Q: What surface does the binder cover on this bacterial zinc-specific metallo-regulatory protein?

Target: MERSTRQRQAIRDTLREADRPLSPGEILEHARQQVPGLGIATVYRTINALVEEGSVVVVDLPGEAARYEMAGKQHHHHFHCTSCGKVFELMACPGDLSWLAPPGFRAERHEIVLYGSCPDCPGA

Starting binder: DKEYELRIDIEILPGGKVKIEIFFYGKGKELPPPIKIEAFEEYDKEKKMYYVVLFNKEKKKSAKIYLGDLKLKKQ

In silico complex, binder last:
């Protein structure tokens, strides 16, 4: 059994093997390669449980559906493809960006999101 | 007391043009007028990858954001 254990493992493996944050639909598509009968509701339930236990984090972009990735990764930023909707990891960090703050203010932390067309998208 | 999180949204446009929005959030102070920032996409021949440059001419400060495996086609 069993079925729930195989389902959870398939979802966890999908996220562990991913090199980018995935949407629930993308998780379903990949996990169905191991568990063909997997439903989207199970994906949501499993993701929510993994987030609650701290093994998965939410990548929440304003105006966009949530994406999910394994917790514990190094500090990274995100690239959002406006053509296909995929979100990618952007591992390079430019370092100190405090100079972007207005005079007299400090930015203690920063998050960078790039928007563009990824290499997998057609040039048309 | 003045802890802010800085979010930088960078839209890469055809022809290497770049649109940028900068957000501050945290304690609820209003921001002063925006700092002038220039942004553009460049190719680093030695690293064989694209990067976005952020540049403030008045402060003479810049930052490079390398795109790694995310190679963006020029239009």
């Amino acid at each position: 059994m069993e079925r729930s254990t195989r389902q959870r493992q398939a979802i966890r493996d999908t996220l562990r093997e991913a090199d980018r944050p995935l949407s629930p639909g993308e998780i379903l598509e990949h996990a169905r390669q191991q568990v063909p009968g997997l439903g989207i509701a199970t994906v949501y339930r499993t993701i929510n449980a993994l987030v609650e236990e701290g093994s998965v984090v939410v990548v929440d972009l304003p105006g966009e559906a949530a994406r999910y990735e394994m917790a514990g990764k190094q500090h990274h930023h995100h690239f959002h493809c406006t053509s296909c909707g995929k979100v990618f990891e952007l591992m390079a960090c430019p370092g100190d960006l405090s100079w972007l703050a207005p005079p007299g203010f400090r930015a203690e932390r920063h998050e960078i999101v790039l928007y563009g067309s990824c290499p997998d998208c057609p040039g048309a | 007391d003045k802890e802010y999180e800085l979010r930088i949204d960078i839209e890469i446009l055809p022809g290497g043009k770049v649109k940028i929005e900068i957000f501050f959030y945290g304690k609820g102070k209003e921001l002063p007028p925006p700092i002038k920032i220039e942004a553009f996409e460049e190719y680093d021949k030695e690293k064989k990858m694209y990067y976005v440059v952020l540049f403030n001419k008045e402060k003479k400060k810049s930052a490079k954001i390398y795109l790694g495996d995310l190679k963006l086609k020029k239009q």

A: Its first strand pairs with the target strand from Arg109 to Tyr115, while other side chains cover hydrophobic patches around the target's Trp99, Phe105 and Phe79. All structures and binding outcomes here are predictions, with no measured affinities behind them.

Q: In the starting binder, Tyr4 touches target Phe105, Leu6 meets Leu100 and His110, and Ile65 meets Pro94 and Ile112. What do Y4Q, L6I and I65F do?

A: Predicted affinity rises, making this variant the current lead. Gln4 hydrogen-bonds to the target's Arg106 backbone, Ile6 shifts to Ala107, and Phe65 additionally reaches Leu90 and Ala92. The larger ring may fill that hydrophobic patch better, though no mutation is tested alone.

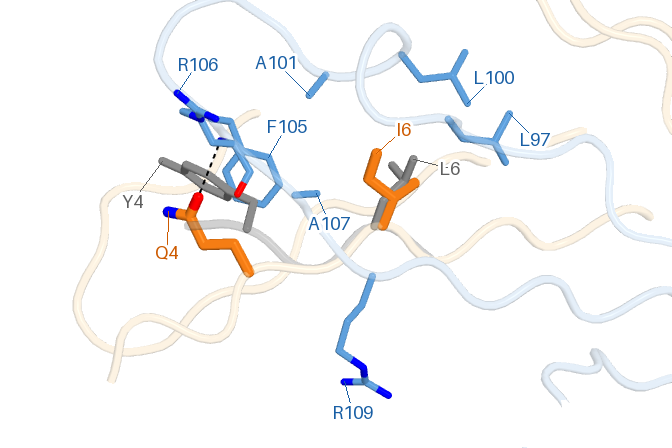
L6I and Y4Q near target Leu100, Phe105 and Arg106, with old side chains gray, new ones orange and target residues blue. Here and below, any dashes link polar atoms that lie close in one sampled model; the text counts only contacts that most of the models share.

Q: What about I8T and L70K? Binder Ile8 touches target Ile112, and Leu70 touches Phe79.

A: The modelled interface deteriorates sharply. Thr8 keeps the strand pairing but trades Ile112 for Leu97, and Lys70 has no steady partner. A hydroxyl among hydrophobic side chains may be costly.

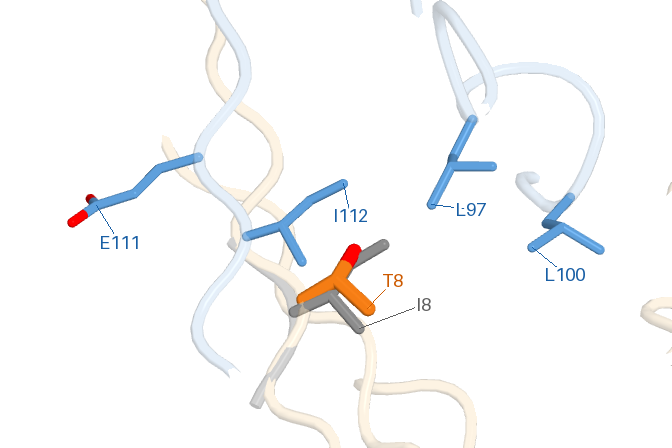
I8T with target Leu97, Leu100 and Ile112.

Q: Binder Glu5 forms a salt bridge with target Arg109 but sits near Glu111, while Lys71 has no lasting contact. How do E5L and K71Y fare?

A: They are predicted to stabilize the complex, and both enter the current lead. Leu5 lies against the target's Arg109, His110 and Glu111, and Tyr71 reaches Phe79. Relieved charge repulsion and added aromatic contact plausibly outweigh the lost salt bridge.

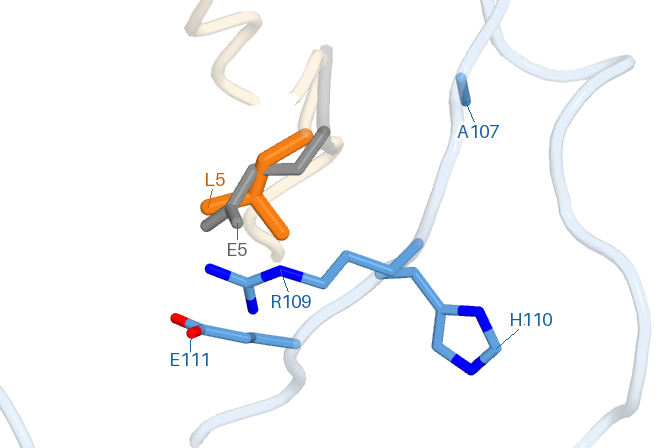
E5L with target Arg109, His110 and Glu111.

Q: And I10V, L54V and S62N? Binder Ile10 contacts target Ile112 and Leu114, Leu54 contacts Leu97, and Ser62 grazes Trp99.

A: Predicted affinity falls steeply. Val10 loses Ile112, Val54 switches to Trp99, and Asn62 makes no stable contact. Shortening two hydrophobic side chains may loosen the fit.

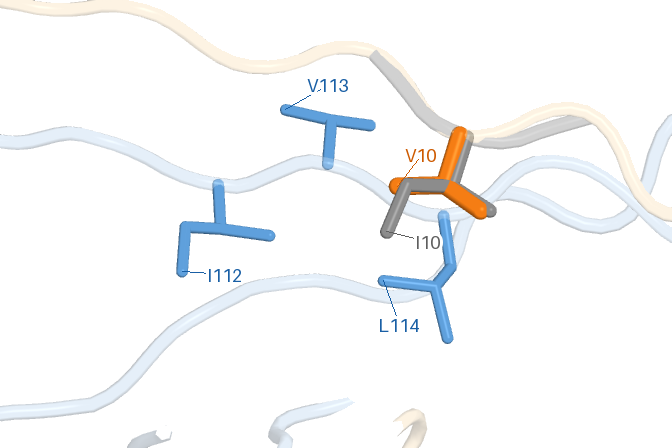
I10V with target Ile112, Val113 and Leu114.

Q: Binder Ile8 rests against target Ile112, and Ile35 only brushes Leu100. What comes of I8V and I35V?

A: Predicted binding is essentially unchanged, and the current lead stays. Both contacts fade, but Val8 retains its backbone hydrogen bonds. Position 8 seems to tolerate a smaller side chain that remains nonpolar.

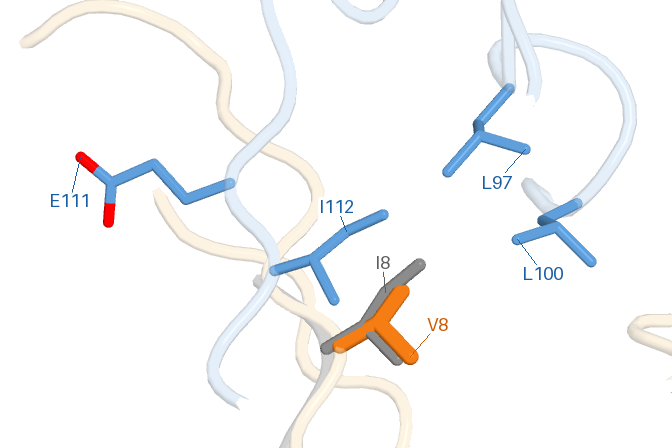
I8V with target Leu97, Leu100 and Ile112.

Q: How about D9M and F24Y? Binder Asp9 touches target Tyr115, and Phe24 nestles among Leu100, Ala101, Pro102 and Phe105.

A: The pair is predicted to diminish binding greatly. Met9 adds target Pro62. Tyr24 hydrogen-bonds to the Leu100 backbone but stays packed against Pro102 alone, suggesting that its hydroxyl disrupts a snug nonpolar site.

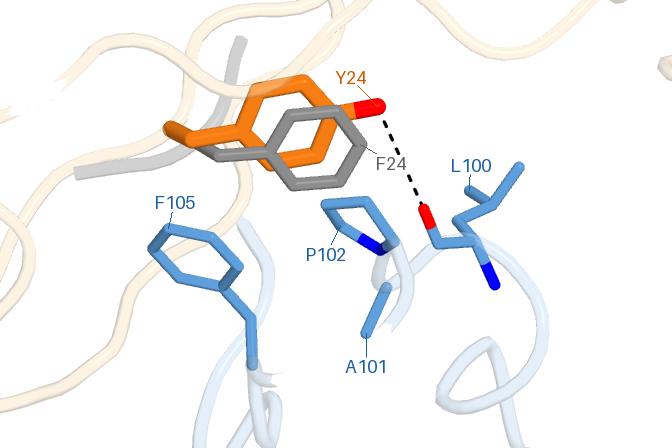
F24Y with target Leu100, Ala101, Pro102 and Phe105.

Q: Binder Ala63 lies against target Trp99, and Lys73 has no regular partner. What follows from A63Q and K73A?

A: The modelled interface deteriorates. Gln63 gains a hydrogen bond to Trp99 and Ala73 stays unengaged, while binder Ile8 and Ile10 lose target Ile112. The bulkier glutamine may nudge the binder out of place.

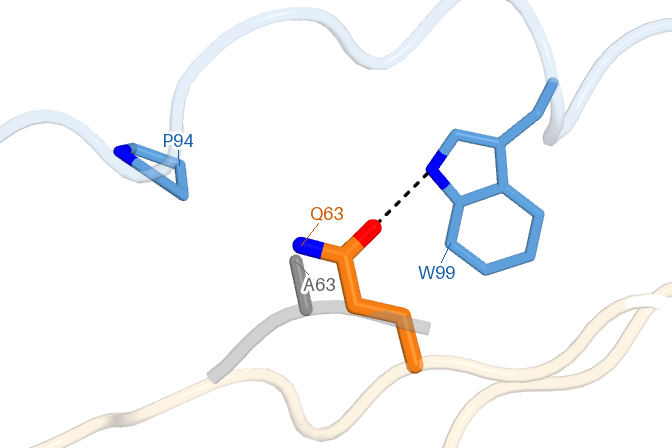
A63Q with target Pro94 and Trp99.

Q: What happens with I10E, K61R and L67E? Binder Ile10 and Leu67 both touch target Leu114, Ile10 also meets Ile112, and Lys61 touches Trp99.

A: Predicted affinity drops drastically. No reliable binding arrangement emerges, so new contacts cannot be assigned. Burying two negative charges against a hydrophobic surface is the likely problem.

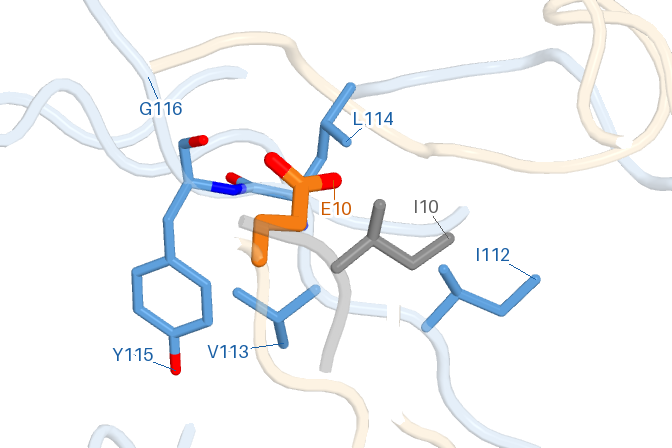
I10E laid onto the earlier design's pose, with target Ile112 through Gly116.

Q: Binder Glu46 has no consistent contact, while Lys59 touches target Trp99 and hydrogen-bonds to the Ala101 backbone. What about E46K and K59T?

A: These are predicted to destabilize the complex severely. Neither new residue holds a target contact. Threonine is probably too short to replace lysine, whose long chain can lie along the ring while its amine reaches the backbone.

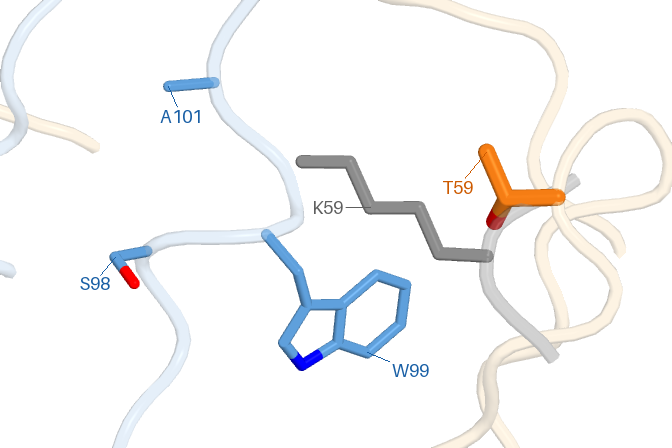
K59T with target Ser98, Trp99 and Ala101.

Q: And L70K with K74N? Binder Leu70 now touches target Phe79 and Phe88, and Lys74 touches Pro119.

A: The modelled interface improves, and this variant becomes the current lead. Neither new residue engages the target steadily, so the contacts leave the gain unexplained. It does point to I8T as the likelier cause of the earlier loss involving L70K, although the background differs.

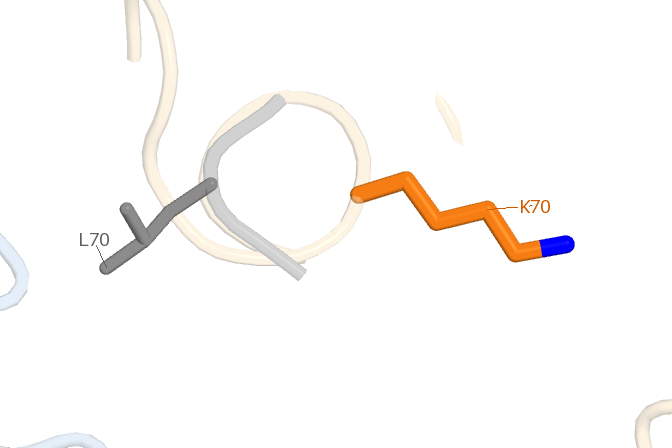
L70K, with the old binder laid onto the new pose and no target residue near enough to draw.

Q: Binder Ile12 meets target Leu114, Phe23 has no firm contact, and Pro32 meets Pro102 and Phe105. How do I12L, F23Q and P32K fare?

A: Predicted affinity falls. Leu12 adds side-chain contact with Tyr115, Gln23 stays unengaged, and Lys32 keeps proline's partners. Binder Glu3 loses its salt bridge to target Arg109, and removing a ring and a rigid proline might also unsettle the binder's fold.

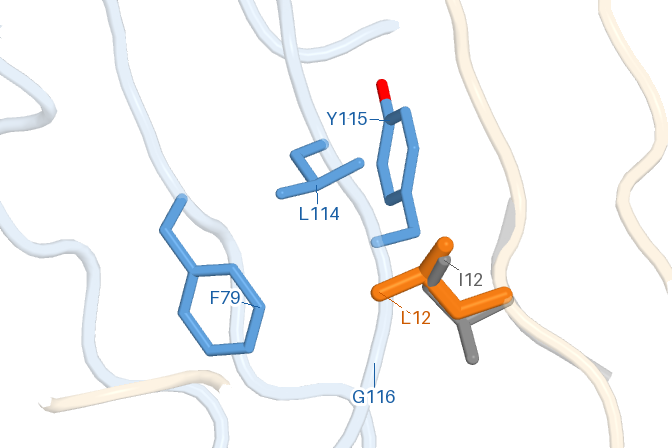
I12L with target Phe79, Leu114 and Tyr115.

Q: What do L5I, I8V and S62P do? Binder Leu5 spans target Arg109 to Glu111, Ile8 touches Ile112, and Ser62 skims Trp99.

A: They are predicted to diminish binding substantially. Ile5 loses His110, Val8 keeps Ile112, and Pro62 has no steady contact. Since I8V was tolerated before, suspicion falls on the other two, especially proline, which lacks the backbone NH a strand normally uses.

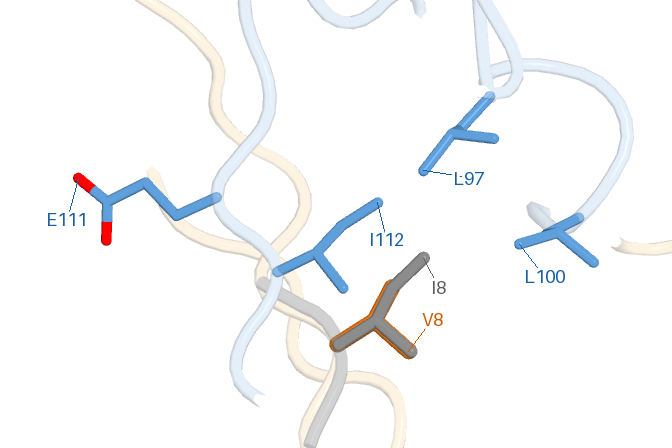
I8V with target Leu97, Leu100, Glu111 and Ile112.

Q: Binder Asp9 sits against target Tyr115, and Lys64 is just within reach of Pro94. What about D9L and K64R?

A: The modelled interface worsens. Leu9 adds Val113 and Arg64 remains marginal, but binder Arg7 loses its hydrogen bond to target Asp60. Aspartate may help position that arginine, which would also fit the result with D9M.

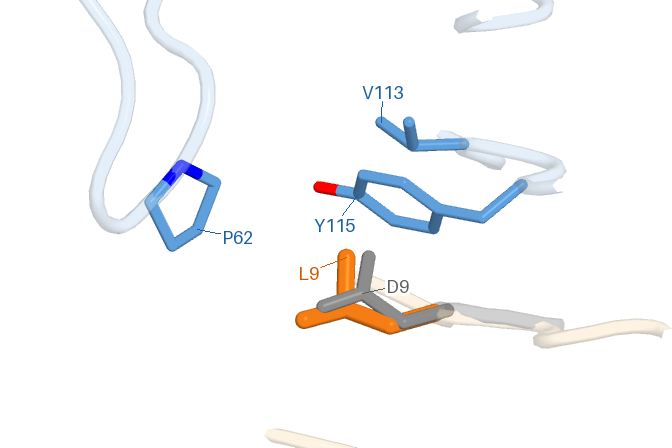
D9L with target Pro62, Val113 and Tyr115.

Q: And I37Y with F55I? Binder Ile37 now lacks a stable contact, and Phe55 lightly brushes target Trp99 and Leu100.

A: Predicted affinity declines. Both positions remain as peripheral as before, although binder Gln4 loses its contacts with target Glu108. The cause is unclear and may lie within the binder's fold.

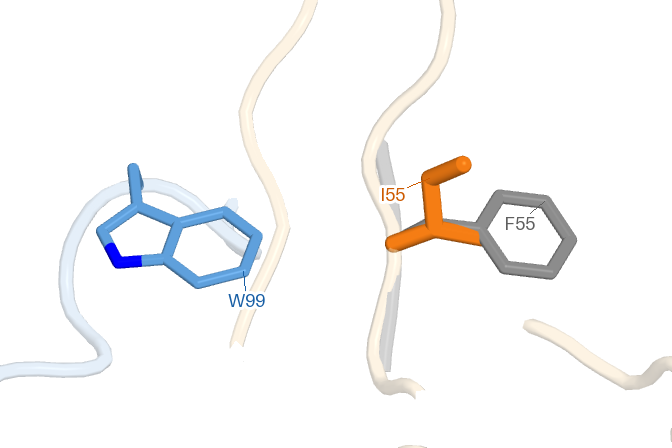
F55I with target Trp99.

Q: Binder Glu3 forms a salt bridge with target Arg109 near the like-charged Glu108, and Ala63 touches Trp99. What comes of E3N and A63S?

A: The variant is predicted to destabilize the complex. Asn3 only grazes Glu108, while Ser63 still meets Trp99. The lost salt bridge may matter, and both polar replacements for Ala63 accompany losses.

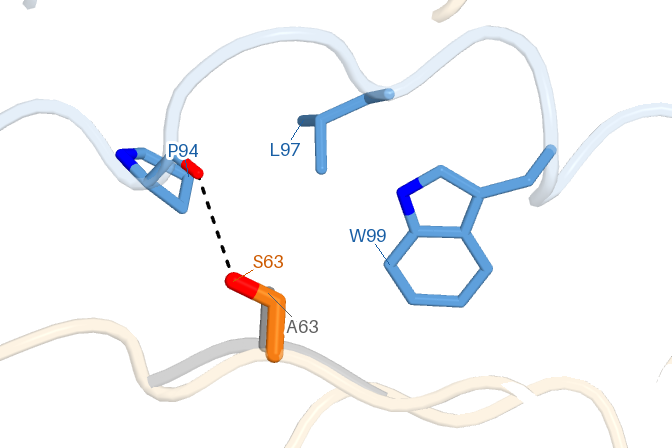
A63S with target Pro94, Leu97 and Trp99.

Q: How about Q4F and K61V? Binder Gln4 touches target Phe105, Arg106 and Glu108, with hydrogen bonds involving Glu108 and Arg109, and Lys61 touches Trp99.

A: Predicted affinity falls heavily. Val61 still meets Trp99. Phe4 keeps backbone pairing with Glu108 but loses it with Arg109, and binder Phe24 and Leu31 lose target Phe105. The new ring may crowd them out.

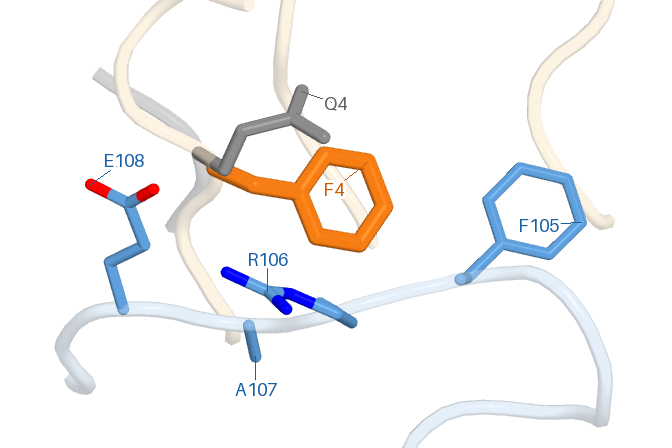
Q4F with target Phe105, Arg106, Ala107 and Glu108.

Q: Which design comes out best overall?

A: The current lead, carrying Y4Q, E5L, L6I, I65F, L70K, K71Y and K74N. Its interface is modelled with confidence, and its predicted binding is far better than the starting binder's.

Its sequence: DKEQLIRIDIEILPGGKVKIEIFFYGKGKELPPPIKIEAFEEYDKEKKMYYVVLFNKEKKKSAKFYLGDKYLKNQ

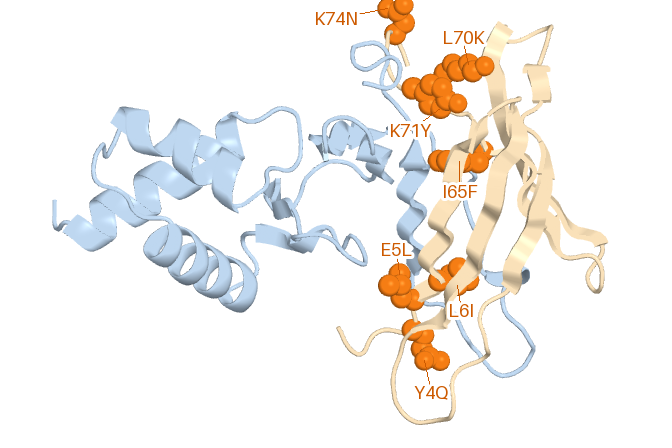
The whole final complex, with the target pale blue, the binder pale orange and side chains that differ from the start as orange spheres.

Q: What does this target want from a binder?

A: The predictions favor a binder strand paired with target Arg109 through Tyr115, with nonpolar side chains at binder positions 5, 6, 8, 10 and 12. Around it, they favor Glu3 opposite the target's Arg109, Gln4 beside Glu108, and retention of Arg7 and Asp9.

Aromatic binder residues suit the target's hydrophobic patches: Phe24 by Leu100 and Phe105, Phe65 by Leu90 and Ile112, and Tyr71 by Phe79. The target's Trp99 is well served by a small Ala63 and the long Lys59 and Lys61, and its Leu114 by Leu67. Binder position 70 need not be hydrophobic.

The predictions disfavor charges at binder positions 10 and 67, hydroxyls at 8 and 24, shortening at 10 and 59, and proline at 62. Because these mutations come in combinations, each individual preference remains an inference.